Side-chain requirements of a minibinder against a Pedobacter lipocalin

Target, a lipocalin family protein from Pedobacter (possibly one domain of it): MMKKFTLFILIVAIFTITGCKKDQENDKENPNTIVARWIASSILEITYKNGKEIRRDNDTQNNLMVEFKSDGTGTSQRDDESANFTYTLKDGKLIFKTEGEFDEYKIKSLTNSELELYQEESETEDGMDYKYIVEIKLKKQ

Starting design, a 79-residue minibinder: DDPARQLSADERFYLWFLPSRERRLILEFVREFGAEALRRVQARPNGGDPRQRSSRRLYRRFRRRFLPEEEVARARAAQ

A model of the two together, with the target as the first chain:
Amino acid sequence: MMKKFTLFILIVAIFTITGCKKDQENDKENPNTIVARWIASSILEITYKNGKEIRRDNDTQNNLMVEFKSDGTGTSQRDDESANFTYTLKDGKLIFKTEGEFDEYKIKSLTNSELELYQEESETEDGMDYKYIVEIKLKKQ
Amino acid sequence: DDPARQLSADERFYLWFLPSRERRLILEFVREFGAEALRRVQARPNGGDPRQRSSRRLYRRFRRRFLPEEEVARARAAQ
């Protein structure tokens, strides 16, 4: 049975903050961690078609909560529903895993109180080039 | 809500990370036409690699086919 690279990524995630030592040195005095409960303040999606913005949706009236636990598991909640997930974080890449899917975000910023997730994806369909951007800004609870 | 119960756990999970308007539009489509209709709109023509059937790609293809660029242009002009 072929597994995605999840198992390998989980093992490596804790060792990669030093891949480029110059980027994150000042965080060591007050290490910033995603292990916390986070409330989304905005969910932004943008779509480009052949380089032209054709869609923008900035939702600041959501009630999404995401909790990351130190054991690599987490929960999300929106409205009165919740779901469990596992995650890995390596080289600023956050990968969510649920029952059969993976989704990857980059940590665009992380402070003691704020987290910004970023995703960009491109695909071509019927000769048209599409680009999708997602930004989720969250505040620590 | 009956529409969300037609979706798999993975489909529901990624629906939560969408802006509220998109989440509502997808659920309204599922209420009207069913989740299998949503999946057919988003399916690859030749069956495709299972690894390419992520829920986020499904919702992106739904948006392209049911939220044409004319709708976006009209919404932008109304600002």
């Amino acid at each position: 049975m072929m597994k995605k690279f999840t198992l390998f990524i989980l093992i490596v995630a804790i060792f990669t903050i030093t891949g480029c030592k110059k980027d994150q040195e000042n965080d060591k005095e007050n290490p910033n961690t995603i292990v916390a409960r986070w409330i989304a303040s905005s969910i932004l999606e943008i779509t480009y078609k052949n380089g032209k913005e054709i869609r923008r949706d900035n939702d600041t009236q959501n009630n999404l909560m995401v909790e990351f636990k130190s054991d690599g598991t987490g929960t999300s909640q929106r409205d009165d529903e919740s779901a469990n997930f596992t995650y890995t974080l390596k080289d600023g890449k956050l990968i969510f895993k649920t029952e059969g899917e993976f989704d990857e975000y980059k940590i665009k910023s992380l402070t003691n109180s704020e987290l910004e997730l970023y995703q960009e994806e491109s695909e071509t369909e019927d000769g048209m080039d599409y680009k999708y951007i997602v930004e989720i800004k969250l505040k620590k609870q | 809500d009956d529409p969300a119960r037609q979706l798999s756990a993975d489909e529901r999970f990624y629906l939560w990370f969408l802006p509220s308007r998109e989440r509502r539009l997808i659920l309204e489509f599922v209420r009207e036409f069913g989740a299998e209709a949503l999946r057919r709109v988003q399916a690859r023509p030749n069956g495709g690699d299972p690894r390419q059937r992520s829920s986020r790609r499904l919702y992106r293809r739904f948006r392209r086919r049911f939220l044409p660029e004319e709708e976006v242009a009209r919404a932008r002009a109304a600002q």

The site lies mostly on the target's β-strands and is rich in acidic residues. Binder helix 1 rests Phe13, Trp16 and Phe17 on a surface that includes target Leu64, Val66, Ser76 and Phe85. A loop carrying binder Pro19 leads into helix 2, near target Asp59 and Arg78, while helix 4 presents arginines to target Asp103, Glu121, Glu123 and Glu125. All structures and binding outcomes here come from a structure prediction model, and none is an assay measurement. Each design is made from, and compared with, the current lead, initially the starting design.

The first design combines Arg60His, Leu67Tyr and Glu69Tyr, and its predicted affinity is lower. In helix 4, Arg60 forms a salt bridge with target Glu121 and a hydrogen bond with target Gln119. The shorter, largely neutral histidine gives up both and bonds to target Glu45 instead. The loop tyrosines add no steady contact. The lost charge pair may matter, but the three mutations cannot be separated.

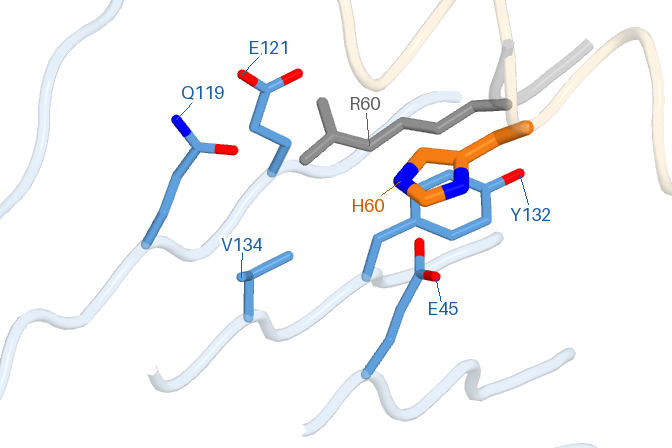
Arg60His near target Glu45, Gln119, Glu121 and Tyr132, with the old side chain in gray, the new one in orange and target residues in blue. Only one of the repeated predictions is pictured each time, with dashes for its possible hydrogen bonds; only those that persist from model to model count as bonds in the text.

Asp10Tyr, made alone, is disfavored by the calculation. From helix 1, Asp10 hydrogen bonds to target Thr98 and to the backbone of target Glu99 and Gly100. Tyrosine merely lies against target Thr98 and Glu101, and binder Ser55 also loses its bonds to that glutamate. A small carboxylate that fits this loop seems to be worth the cost of sitting near its acidic side chains.

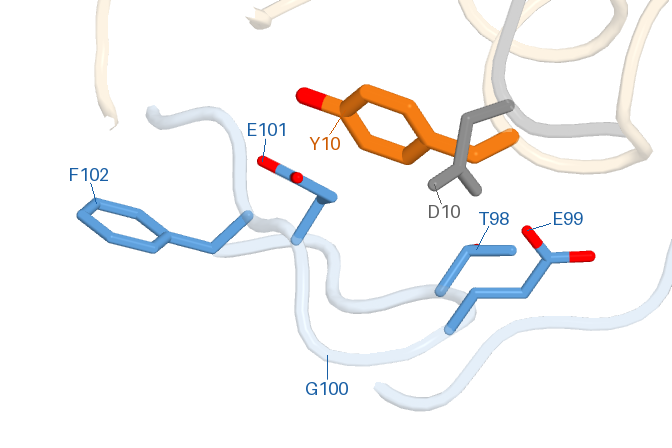
Asp10Tyr beside the target segment from Thr98 to Phe102.

With Glu22Asp, Arg64Tyr and Glu69Lys, the binder is less likely to bind, by the model. Asp22 keeps the salt bridge from helix 2 to target Arg55, and position 69 still has no steady partner. The larger change is in helix 4, where Tyr64 gives up the arginine's salt bridges to target Glu123 and Glu125 and its contacts with target Tyr130 and Tyr132. Binder Ser55 again parts from target Glu101, so the cost may be spread across the interface.

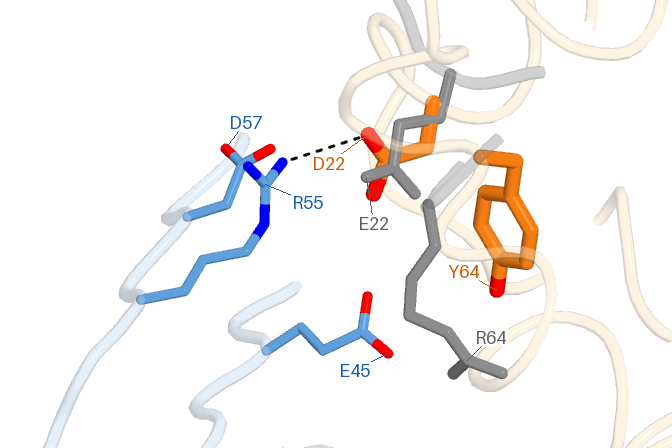
Arg64Tyr and Glu22Asp with target Glu45, Arg55 and Asp57, the old binder laid onto the new pose.

The single mutation Arg23Tyr is expected to enhance affinity. In helix 2, Arg23 pairs with target Asp79 but also brings a positive charge close to target Arg78. Tyrosine only brushes these residues, so the benefit plausibly comes from relieving repulsion. Helix 1 also gains contacts, including a salt bridge from binder Arg12 to target Glu81. This design becomes the current lead.

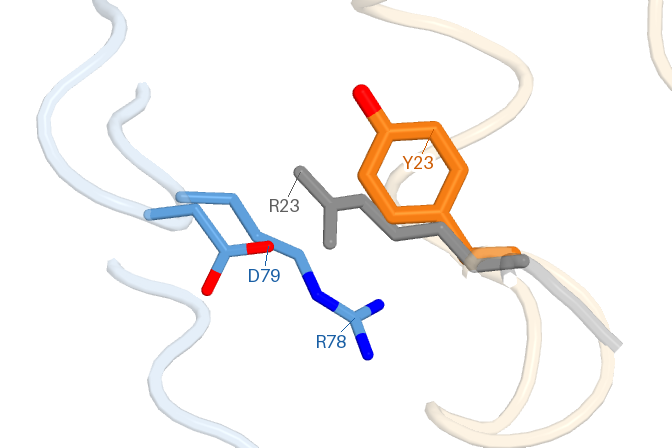
Arg23Tyr next to target Arg78 and Asp79.

Phe13Asn, Leu18Gln and Arg21Leu together give a much lower predicted affinity. Phe13 in helix 1 covers target Ser76, Ala83, Phe85, Phe96 and Thr98. Asparagine bonds to the serine and still touches target Phe85, but a small amide is a poor cover for this largely nonpolar patch. Position 18 keeps its backbone bond to target Arg78, and position 21 remains peripheral, making the lost ring the likeliest cause.

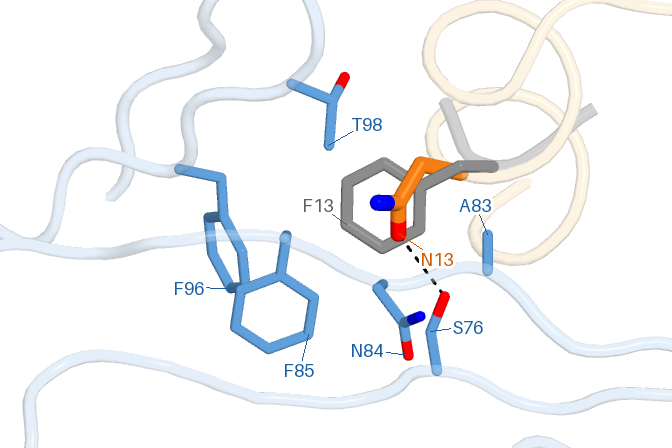
Phe13Asn among target Ser76, Ala83, Phe85, Phe96 and Thr98.

A design with Tyr23Arg, Ser55Lys and Arg63Gln is strongly disfavored by the calculation. Arg23 regains its bridge to target Asp79, along with the repulsion from target Arg78. In helix 4, Lys55 loses the serine's hydrogen bonds to target Glu101, and Gln63 trades a salt bridge with target Glu45 for a backbone bond to target Arg55. Any of the three could contribute.

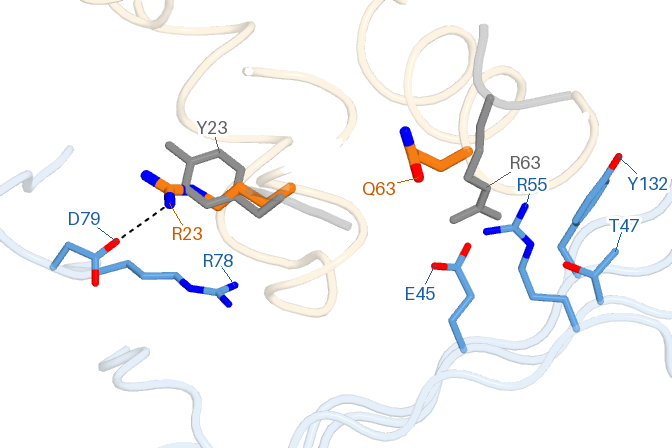
Arg63Gln and Tyr23Arg with target Glu45, Arg55, Arg78 and Asp79.

Pro19Arg on its own makes the binder far less likely to bind, by the model, which finds no reliable placement for it. Pro19 sits between helices 1 and 2, against target Ile43, Glu45 and Asp57. The nearby acids might seem to invite arginine, but proline is compact and restricts the backbone. It probably shapes the turn that lets its neighbors reach target Arg78 and Asp59.

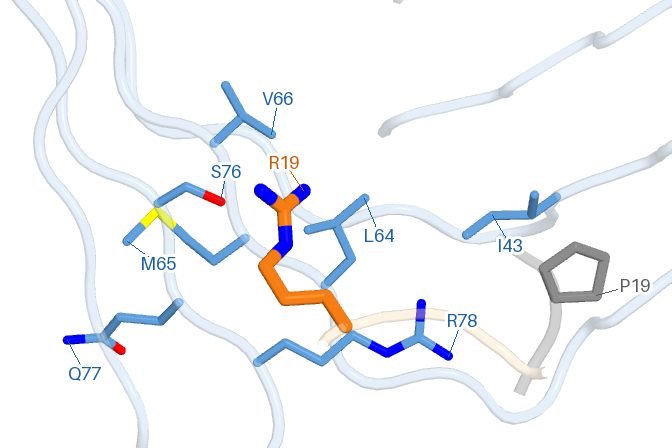
Pro19Arg laid onto the earlier design's pose, with target Ile43, Leu64, Val66 and Arg78.

Arg60His, Arg61Lys and Arg64Leu leave predicted affinity about the same, and the current lead stays. None of the new helix 4 residues holds a steady contact, and the bridges these positions made to target Glu45, Glu121, Glu123 and Glu125 disappear. Meanwhile binder Arg51 forms a backbone bond with target Phe102, and binder Arg53 pairs with target Glu101. These gains may compensate, or the lost bridges may be worth less than they appear.

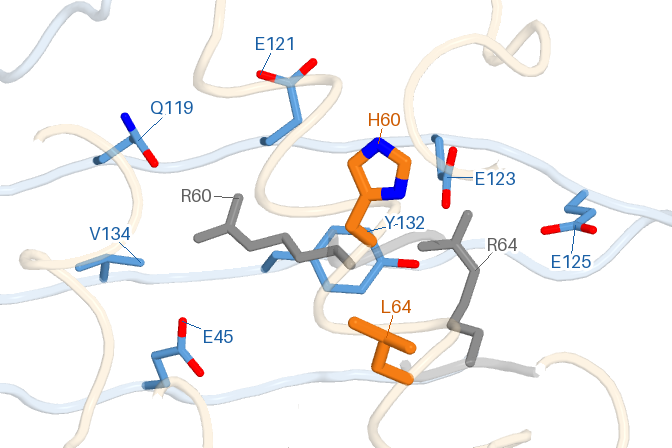
Arg60His and Arg64Leu facing target Glu45, Glu121, Glu123, Glu125 and Tyr132.

The combination of Asp2Pro, Pro19Asp and Arg53His is expected to reduce affinity sharply. No dependable pose emerges, so new contacts cannot be read. In the current lead, Asp2 lies near the like charge of target Glu81, and Arg53 only grazes the target. Suspicion falls on Asp19, which removes the proline ring and would put a carboxylate beside target Glu45 and Asp57.

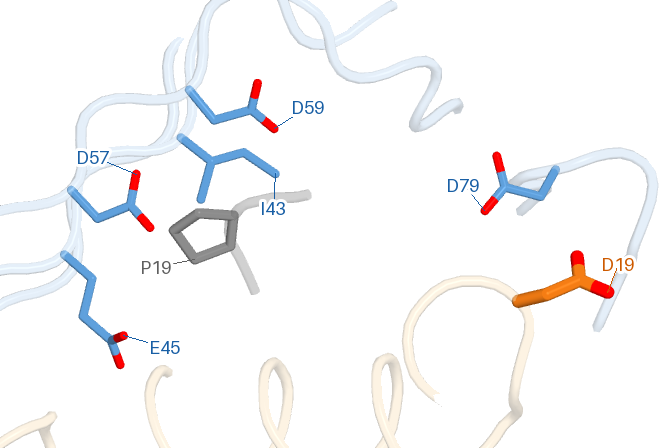
Pro19Asp laid onto the earlier design's pose, near target Ile43, Glu45, Asp57 and Asp59.

For Arg51Val, Ser54Tyr and Arg56Glu, predicted affinity is far lower. The binder shifts, and all three positions end up without a steady partner. Loop residue Ser54 had hydrogen bonded to target Asp103, while Arg56 in helix 4 paired with that aspartate and bonded to target Tyr105 and Gln119. Reversing a charge against an acidic surface is a plausible cause, though it is not tested alone.

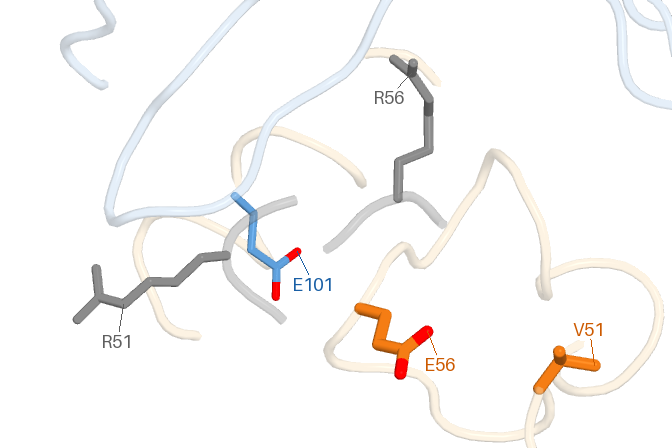
Arg56Glu and Arg51Val with target Glu101, the old binder laid onto the new pose.

Asp10Val, Phe17Met and Ser54Ala yield a design that is less likely to bind, by the model. Phe17 in helix 1 lies against target Leu64, Val66, Phe96, Tyr105 and Ile136, whereas the slimmer methionine reaches only the tyrosine and isoleucine. Val10 and Ala54 lack the polar groups that bonded to target Thr98 and Asp103, respectively. The pose moves, and both poorer packing and lost hydrogen bonds may be responsible.

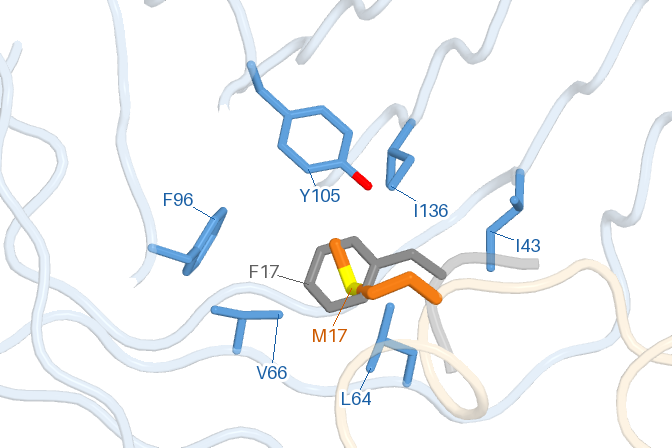
Phe17Met among target Leu64, Val66, Phe96, Tyr105 and Ile136.

The calculation strongly disfavors Asp10Tyr with Tyr23Arg and Arg64Lys. Lysine preserves the salt bridges to target Glu123 and Glu125 and the contacts with target Tyr130 and Tyr132. The other mutations are more probable causes, given the earlier single changes: Tyr10 forfeits the hydrogen bonds around target Thr98, and Arg23 returns a positive charge to the side of target Arg78.

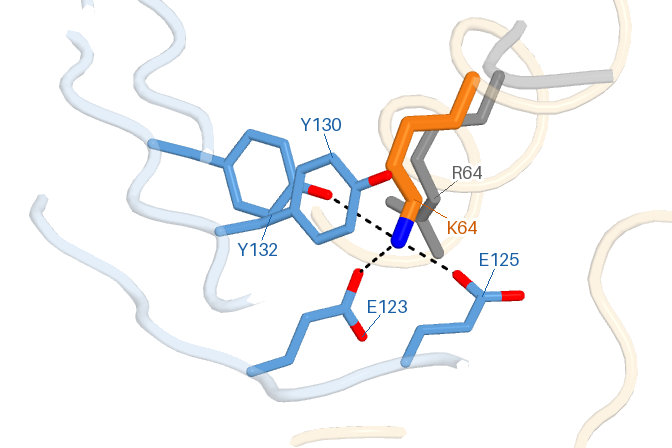
Arg64Lys with target Glu123, Glu125, Tyr130 and Tyr132.

Tyr14His, Leu18Met and Gln42Phe produce a higher predicted affinity. In helix 1, histidine gives up the tyrosine's broad contact with target Thr98 and Phe102, but hydrogen bonds to target Glu101 and stays against target Asp103. Met18 keeps the backbone bond to target Arg78, and Phe42 in helix 3 has no steady target contact. Elsewhere, binder Arg56 takes over a bridge to target Glu121, and binder Glu70 gains a backbone bond to target Ile54. The contacts do not single out a cause. All three mutations are carried forward in the new current lead.

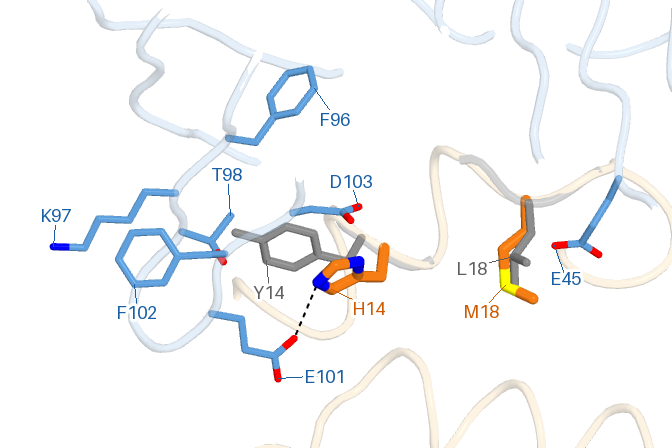
Tyr14His and Leu18Met with target Glu45, Thr98, Glu101, Phe102 and Asp103.

Ser55Arg alone is expected to reduce affinity greatly. Ser55 in helix 4 hydrogen bonds to target Glu101 through both backbone and side chain. Arginine replaces these bonds with a salt bridge, and binder Asp10 loses its contact with target Gly100. As with lysine earlier, a long side chain appears to prevent the close approach that serine allows, and an opposite charge does not make up for it.

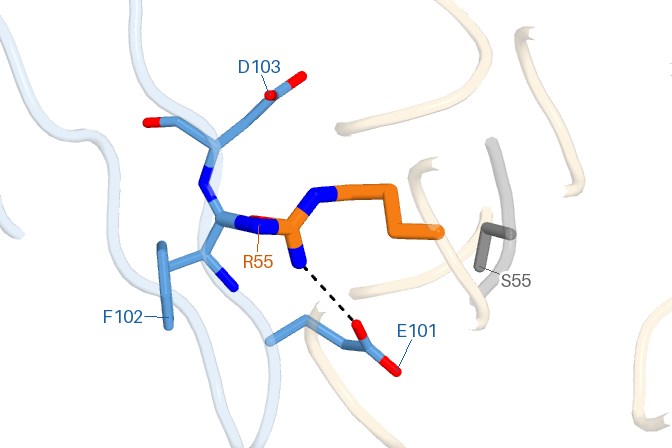
Ser55Arg beside target Glu101, Phe102 and Asp103.

With Leu15Phe, Ser20Gln and Glu70Leu, the design is much less likely to bind, by the model. Ser20, at the start of helix 2, bonds to target Asp59 and Arg78. Glutamine retains the arginine contact and the backbone bond to the aspartate, but loses the side-chain bond to it. Leu70 lets go of target Ile54 and Arg55, while position 15 stays marginal. Binder His14 also loses its bond to target Glu101, so several losses may add up.

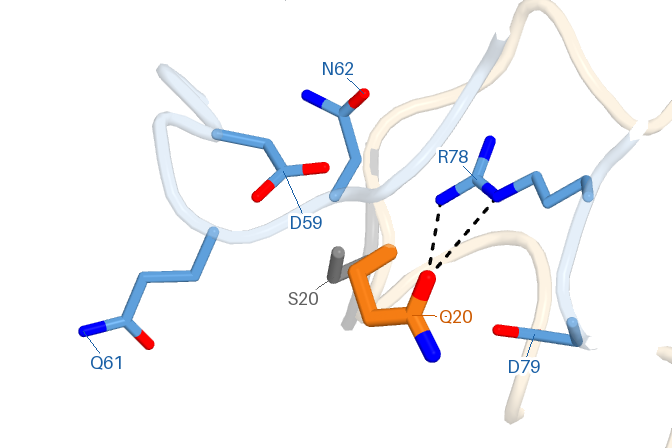
Ser20Gln with target Asp59, Gln61, Asn62, Arg78 and Asp79.

Asp10Glu, Tyr23Trp and Glu71Asp lower the predicted affinity. Glu10 keeps the charge and a bond to the backbone of target Glu99, but loses the hydrogen bonds to target Thr98 and Gly100. In the current lead, Tyr23 rests on target Arg78 and bonds to target Asp79, and tryptophan does both too. Loop position 71 makes only glancing contact. The added length at position 10 is a reasonable, unproven explanation.

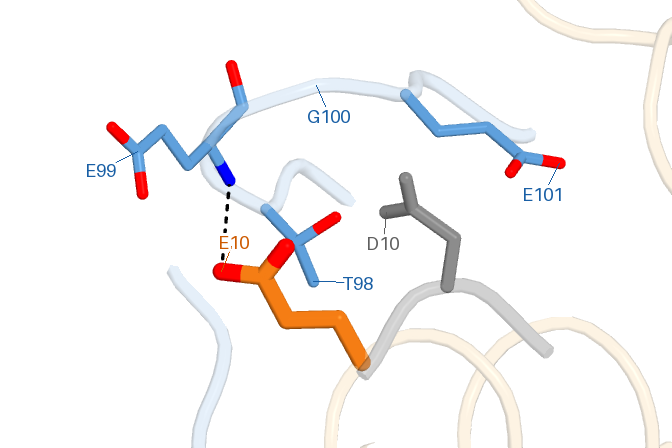
Asp10Glu against target Thr98, Glu99, Gly100 and Glu101.

Met18Gln, Pro19His and Arg60Met are heavily disfavored by the calculation, which cannot place the binder with confidence. Methionine cannot form Arg60's salt bridge to target Glu121, but earlier designs with a changed residue at position 60, or with Gln18, still docked. Every replacement of Pro19 leaves the pose uncertain, which points to the proline again.

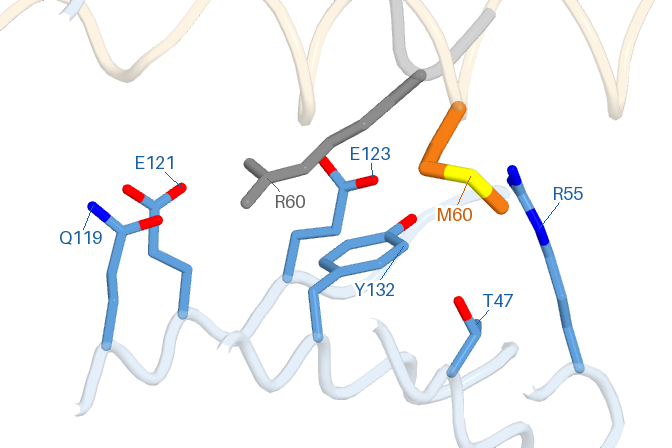
Arg60Met with target Arg55, Gln119, Glu121, Glu123 and Tyr132.

The best design overall carries Tyr14His, Leu18Met, Arg23Tyr and Gln42Phe. Its interface is modelled with confidence, and its predicted affinity is far higher than that of the starting design.

Final design: DDPARQLSADERFHLWFMPSREYRLILEFVREFGAEALRRVFARPNGGDPRQRSSRRLYRRFRRRFLPEEEVARARAAQ

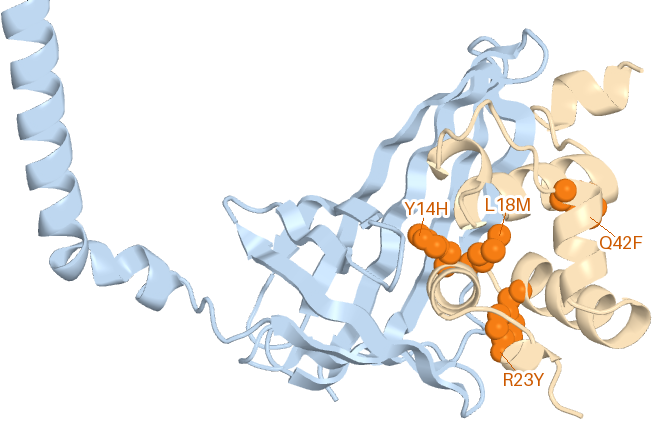
The final complex, with the target in pale blue, the binder in pale orange and the side chains that differ from the start as orange spheres.

Against this target, the predictions favor an aromatic helix 1 followed by a proline turn. Binder Phe13 and Phe17 cover the nonpolar surface around target Val66, Phe85 and Phe96, with the unvaried Trp16 alongside, and Pro19 meets target Ile43. Short polar side chains suit the close hydrogen bonds: binder Asp10 at the target's Thr98 to Gly100 loop, Ser55 at target Glu101 and, less certainly, Ser20 at target Asp59. Position 23 is better served by tyrosine than by arginine, while His14, Met18 and Phe42 are supported only as a group.

Positive charge on helix 4 complements the target's acidic strands, with Arg56 worth retaining and Arg60 and Arg64 apparently more negotiable. The predictions argue against replacing Pro19, shrinking the phenylalanines, enlarging positions 10 or 55, or placing a positive side chain at position 23 beside target Arg78. On this surface, a new salt bridge need not repay the loss of a closely fitted hydrogen bond.